# Editing a nanobody against a Cohaesibacter HIT domain

Oily side chains favor burial, while charged ones need water or a polar partner. This site on a HIT domain-containing protein from Cohaesibacter mixes both across loops and helices, and a nanobody has to accommodate them side by side. All structures and binding outcomes here are computed, and none has been tested experimentally.

Target sequence: MSQFTLDPQLGADSLPLLELDLCTLRVMNDATYPWILMVPKQAGLAELIDLSIEDQHRLTDEIRAVSTALQAVTKCDKLNVAALGNMVRQLHIHVIARFEGDAAWPGPVWGKVPAVAYDEMDGNALIADMKRAIMAEL

Starting nanobody: QVQLQESGGGLVQAGGSLRLSCAVSGITVSDHVLYWYRQAPGKQRELVAIILESGVRFYADSAKGRFTISRDNTKNTVYLQMDNLKPEDTAVYYCNAKVEGVHYWGQGTQVTVSS

Co-folded model of the target and the binder:
């Protein structure tokens, strides 16, 4: 079995957040939307069904924890949970806080506006808040 | 009863600055997420800026680098500092708070940016 390595594009587009049992978590570096990236730490995964059935359930549990935390921290109007692998093949899950009237509302966020990098203070504060909120859910 | 009242709008030339204020009563601004929205004639209302309870801020791409959301907890007031204004910033600006799943709106303040 190959060693797990985060896809370079996913690493370049995001900031480190937290390590869970199954997933490494990151904050997408786009301050337009509060947006968490979840990447299962197993080599060779391209699709959700590449995970064992047990790990698919574990993934769902981790999605719940991240989703609950993101909603609590942001008080968003909706959550979007998605996996799109055409551009980056490595299996990754998006959990995105959506607000009515946000830049892409009511559509999905992809291709709508250019990414807006976090300033360092806002990014660090969001990371700290999300760590605390996710840990409270575990 | 939650109430929000905006002020500070007006007519300004392109490149100018305005500071919008939102006086809030019925809630404590530091305990809630506060928003600025805007709506230009014939357009959908769009989100401009958010300040979370923790003070973390989010901005629309059109506002990044030009607008700053902030709050003064002692005056229970939320601000939007708008710099380098452009004619496309012309809109009614609304302050908003989300309390227990319900959005509360102010009456809005008109910002008009002339070329």
């Amino acid at each position: 079995m190959s060693q797990f390595t985060l896809d370079p594009q996913l690493g370049a587009d995001s900031l480190p957040l937290l390590e869970l049992d199954l997933c490494t978590l990151r904050v997408m570096n786009d301050a337009t939307y509060p947006w968490i990236l979840m990447v299962p730490k197993q080599a060779g995964l391209a699709e959700l069904i590449d995970l064992s059935i047990e790990d698919q359930h574990r993934l769902t549990d981790e999605i719940r924890a991240v989703s609950t935390a993101l909603q609590a921290v942001t008080k968003c109007d909706k959550l979007n949970v998605a996996a799109l692998g055409n551009m980056v093949r490595q299996l990754h899950i998006h959990v995105i806080a959506r607000f009515e009237g946000d830049a892409a509302w009511p559509g999905p966020v992809w291709g709508k506006v250019p990414a807006v990098a976090y300033d360092e203070m806002d990014g660090n504060a969001l990371i700290a808040d999300m760590k605390r909120a996710i840990m409270a859910e575990l | 009863q939650v109430q929000l009242q905006e002020s500070g709008g007006g007519l300004v030339q392109a490149g100018g600055s305005l500071r919008l204020s939102c006086a809030v009563s019925g809630i404590t601004v530091s305990d809630h997420v506060l928003y600025w929205y805007r709506q230009a004639p014939g357009k959908q209302r769009e989100l401009v800026a958010i300040i979370l309870e923790s003070g973390v801020r989010f901005y629309a791409d059109s506002a990044k680098g030009r607008f700053t959301i902030s709050r003064d907890n002692t005056k229970n007031t939320v601000y939007l500092q708008m710099d380098n204004l452009k004619p496309e910033d012309t809109a009614v600006y609304y302050c908003n708070a989300k309390v227990e799943g319900v959005h509360y709106w102010g009456q809005g303040t008109q910002v008009t940016v002339s070329s």

Numbering runs sequentially along each chain, without an antibody scheme. Each variant edits the nanobody and is compared with the best design so far.

## Y35S

Problem: What happens when CDR1 trades a tyrosine for a small serine?

Solution: Y35S is predicted to bind more tightly and is carried forward. The tyrosine rests against target F99, whereas serine makes no lasting target contact. Losing a contact does not explain the gain, though the ring may fit awkwardly here.

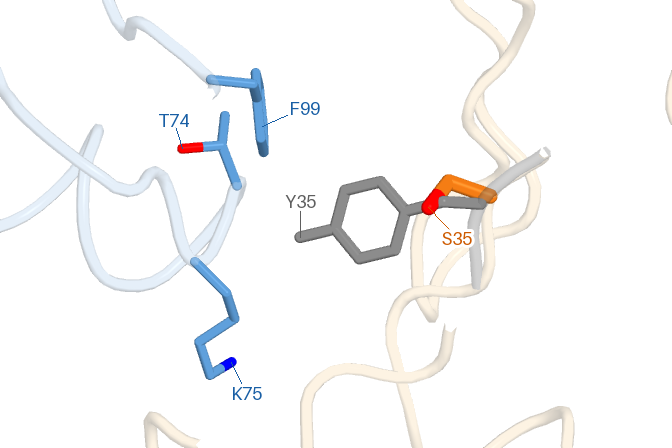
Y35S near target T74, K75 and F99, with the old side chain gray, the new one orange and target residues blue. These views use one predicted model apiece and draw its polar contacts as dashes; the text goes by what most predictions agree on, which may be fewer bonds.

## L34M

Problem: Does a flexible methionine matter next door in CDR1?

Solution: L34M is predicted to be harmless, with no real gain, so leucine stays. Neither side chain steadily touches the target, which probably explains the tie.

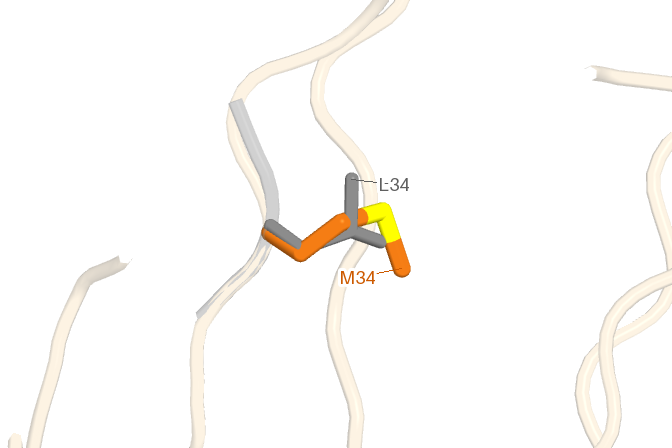
L34M, with no target residue close enough to draw.

## F58Y

Problem: Can the phenylalanine in CDR2 take a hydroxyl?

Solution: F58Y is predicted to bind much more weakly. Phenylalanine nestles among target A31, Y33, P34, Y118 and L126. Tyrosine adds a hydrogen bond to Y118 but loses L126, and binder V56 replaces binder R57 in leaning on target D122. The hydroxyl may unsettle a snug, largely nonpolar fit.

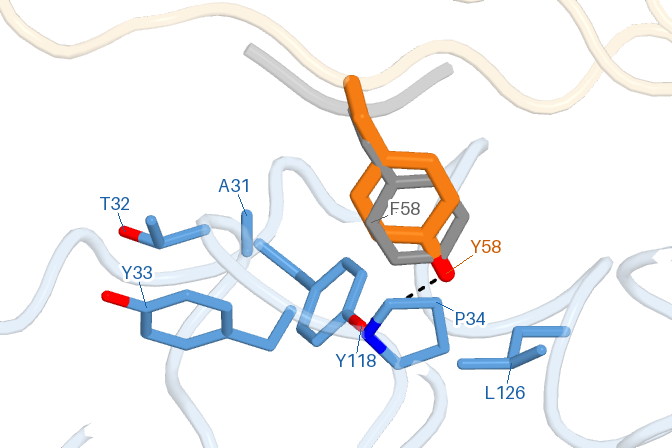
F58Y among target A31, Y33, P34, Y118 and L126.

## E53R

Problem: What does reversing a charge in CDR2 do?

Solution: The prediction for E53R is much weaker binding. Glutamate forms a salt bridge with target K75, while the arginine variant has no reliable docked structure. Repulsion between the positive charges is a plausible cause.

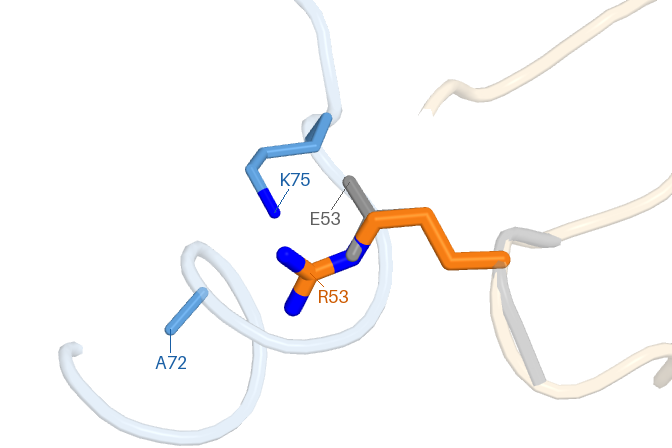
E53R laid onto the earlier design's pose, near target A72 and K75.

## F58W

Problem: How does a larger ring fare at binder position 58?

Solution: F58W is predicted to be very harmful. The phenylalanine's seat between target P34, Y118 and L126 gives way to an uncertain binding arrangement. Tryptophan may be the wrong shape, but its contacts cannot be trusted here.

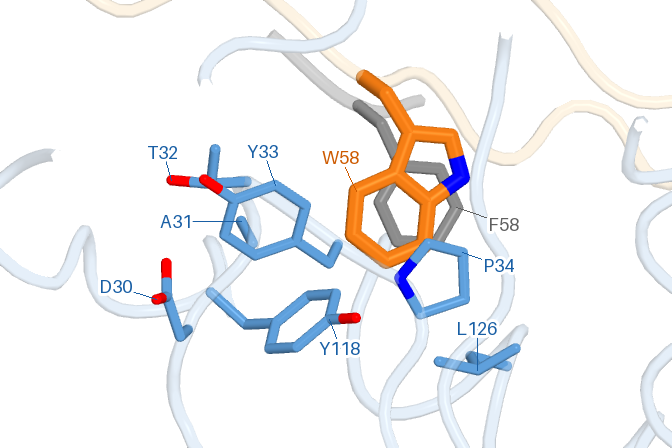
F58W beside target A31, Y33, P34, Y118 and L126.

## S54N

Problem: Can an amide take over from serine in CDR2?

Solution: S54N is predicted to bind far more weakly. Both residues hydrogen-bond to target D129, on a helix, and asparagine also presses against it. These contacts leave the drop unexplained.

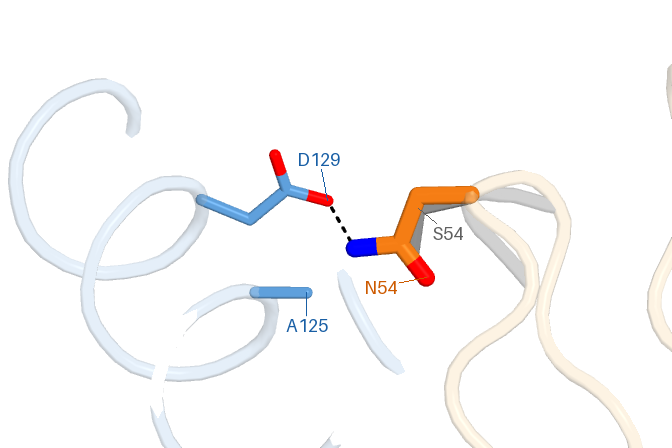
S54N near target A125 and D129.

## L52P

Problem: What if CDR2 receives a rigid proline?

Solution: L52P is predicted to be strongly harmful. Leucine touches target T74, but with proline the nanobody cannot be placed confidently. Proline restricts the backbone and lacks an amide hydrogen, so it may distort the loop.

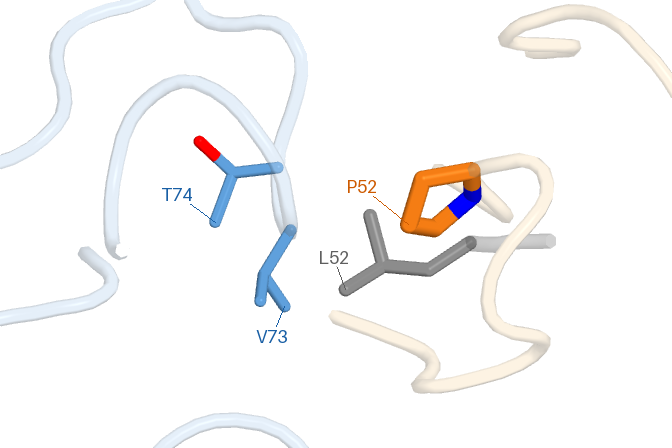
L52P near target V73 and T74.

## L52M

Problem: How about a longer, unbranched side chain at the same position?

Solution: Much weaker binding is predicted for L52M. The leucine contact with target T74 again gives way to an unreliable complex. Methionine is also hydrophobic, which suggests that oiliness alone is insufficient.

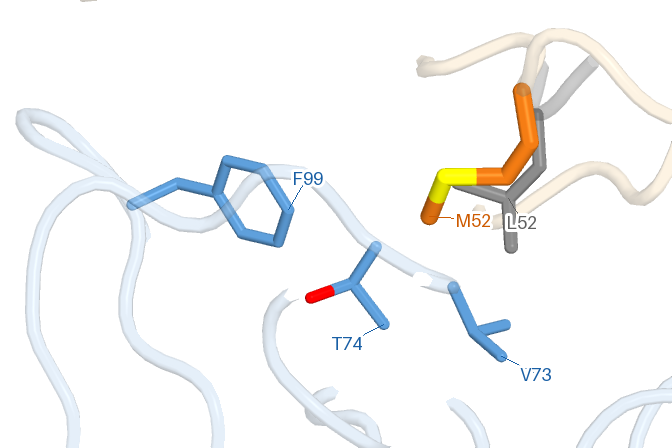
L52M near target V73, T74 and F99.

## L52I

Problem: Does moving leucine's branch closer to the backbone matter?

Solution: L52I is predicted to be helpful and joins Y35S in the best design so far. Its contact shifts from target T74 to the nonpolar V73. Binder R57 gains a hydrogen bond involving backbone with target D122, and binder Y59 pairs backbone to backbone with target A31. Isoleucine's shape may seat all of CDR2 better.

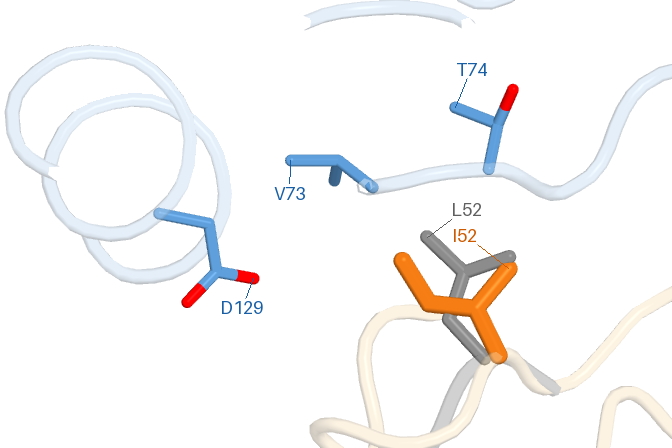
L52I near target V73, T74 and D129.

## R57Y

Problem: Can an aromatic ring stand in for the CDR2 arginine?

Solution: R57Y is predicted to bind much more weakly. Arginine forms salt bridges with target D119 and D122, and also lies against and hydrogen-bonds to D122. The tyrosine variant finds no dependable placement, plausibly because those acids lose their positive partner.

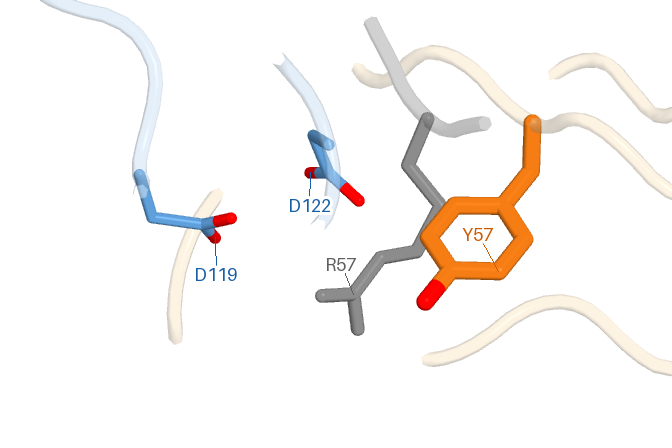
R57Y facing target D119 and D122.

## F58G

Problem: What happens with no side chain at binder position 58?

Solution: F58G is predicted to do great harm. The ring now contacts target A31, P34, Y118 and L126, and without it the docking becomes uncertain. Glycine probably leaves that space empty and may loosen the backbone.

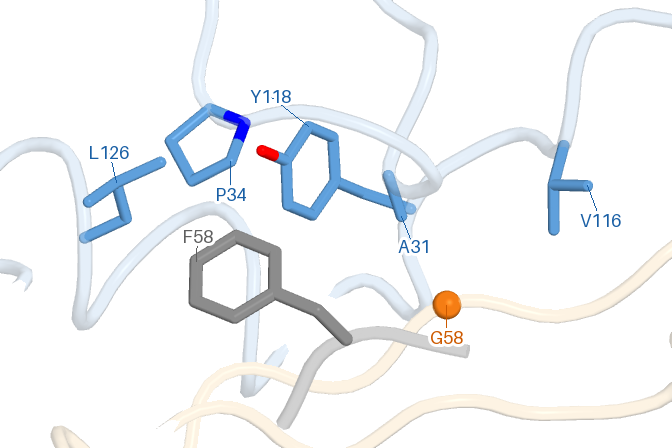
F58G among target A31, P34, V116, Y118 and L126.

## S35L

Problem: What does leucine do in place of the CDR1 serine?

Solution: S35L is predicted to bind more tightly and is kept. Serine has no steady partner, while leucine reaches target F99. A medium hydrophobic side chain may offer this contact without the awkward fit suspected for tyrosine.

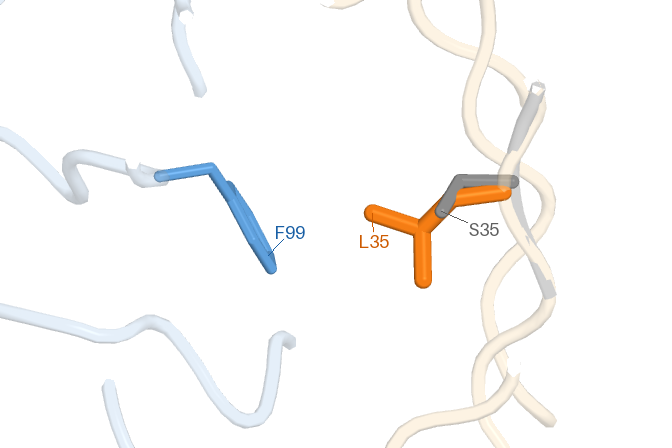
S35L beside target F99.

## F58I

Problem: Can a branched hydrophobe do the job of the ring at 58?

Solution: F58I is predicted to bind far more weakly. Isoleucine keeps target P34 but loses A31, Y118 and L126, and binder Y59 loses its backbone bond to A31. It seems too short to span the site.

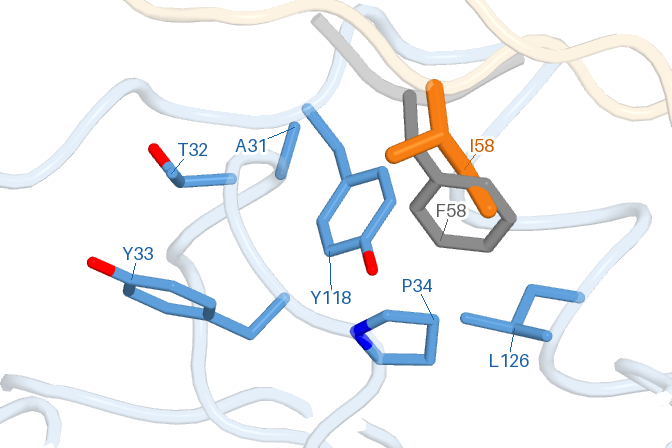
F58I among target A31, Y33, P34, Y118 and L126.

## F58W with I52 and L35

Problem: How does tryptophan fare in the updated nanobody?

Solution: F58W is again predicted to be very harmful. It keeps phenylalanine's partners, adds target Y33 and hydrogen-bonds to target Y118, while binder L47 gains contact with target G101. However, the backbone hydrogen bonds linking binder R57 to target D122 and binder Y59 to target A31 disappear. The extra bulk may push CDR2 out of place.

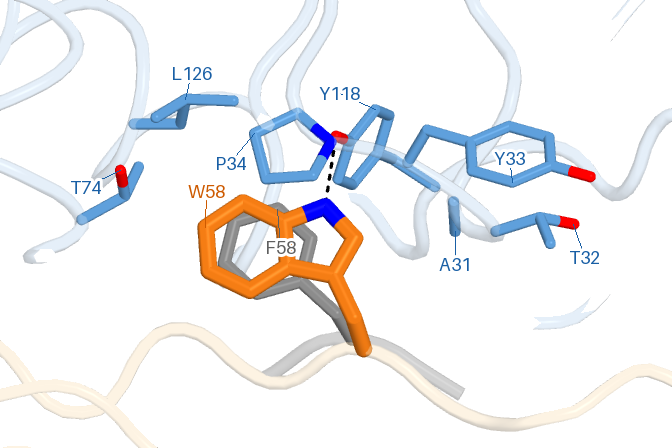
F58W among target A31, Y33, P34, T74, Y118 and L126.

## R57V

Problem: What does a short, nonpolar residue do at binder position 57?

Solution: Predicted binding is far weaker with R57V. Valine only grazes target D122, and arginine's salt bridges and hydrogen bond vanish. Binder F58 and Y59 also lose hold of target A31. As with tyrosine, the missing charge is a likely cause.

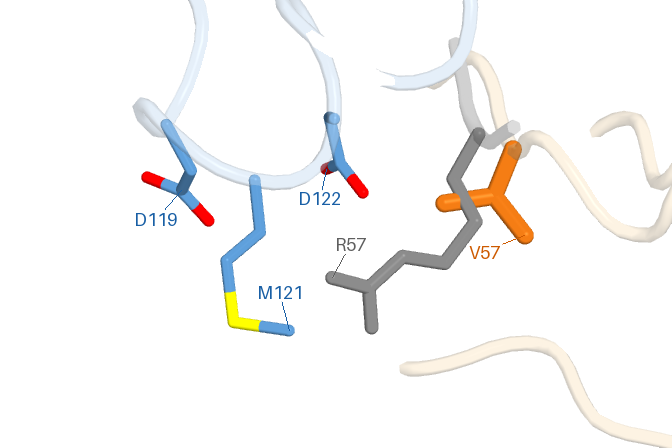
R57V near target D119, M121 and D122.

## I52T

Problem: Can polar threonine, which branches at the same carbon, replace isoleucine?

Solution: I52T is predicted to bind more weakly. Isoleucine sits against target V73, which threonine hardly reaches, and binder R57 loses its backbone hydrogen bond with target D122. The position seems to need nonpolar bulk as well as early branching.

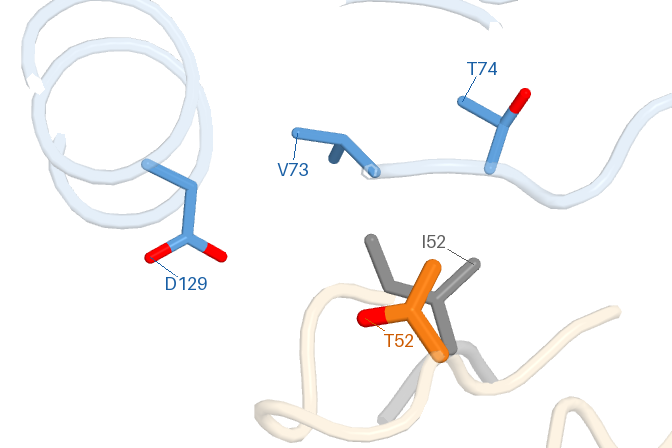
I52T near target V73, T74 and D129.

## The final design

The best design overall carries Y35L + L52I, with L35 reached by way of serine. It is predicted to bind much more tightly than the start, and its modelled interface is confident.

Final nanobody: QVQLQESGGGLVQAGGSLRLSCAVSGITVSDHVLLWYRQAPGKQRELVAIIIESGVRFYADSAKGRFTISRDNTKNTVYLQMDNLKPEDTAVYYCNAKVEGVHYWGQGTQVTVSS

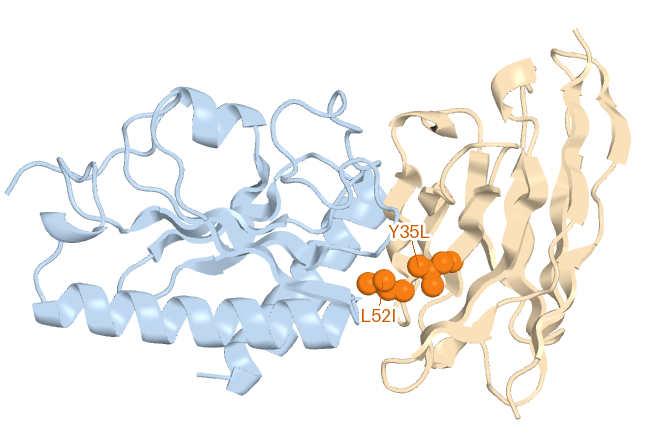
The final complex, with the target pale blue, the binder pale orange and side chains that differ from the start as orange spheres.

## What this target wants from a binder

The predictions favor a closely fitted CDR2. Binder position 58 suits phenylalanine against target A31, P34, Y118 and L126, and position 52 suits isoleucine against target V73. In CDR1, leucine is the preferred residue tried at 35, beside target F99.

Around these, the predictions favor complementary polar partners: binder R57 for target D119 and D122, binder E53 for target K75, and a small serine at 54 for target D129. Other modelled contacts go untested by edits, including framework Y37 and L47 along the target's F99–D102 loop, and CDR3 K98 and H103 at target D77.

The predictions argue against resizing or hydroxylating the ring at 58, removing the charge at 57, reversing it at 53, placing asparagine at 54, or using proline, methionine or threonine at 52. An added contact or hydrogen bond is no guarantee of tighter predicted binding, especially when neighboring interactions are lost.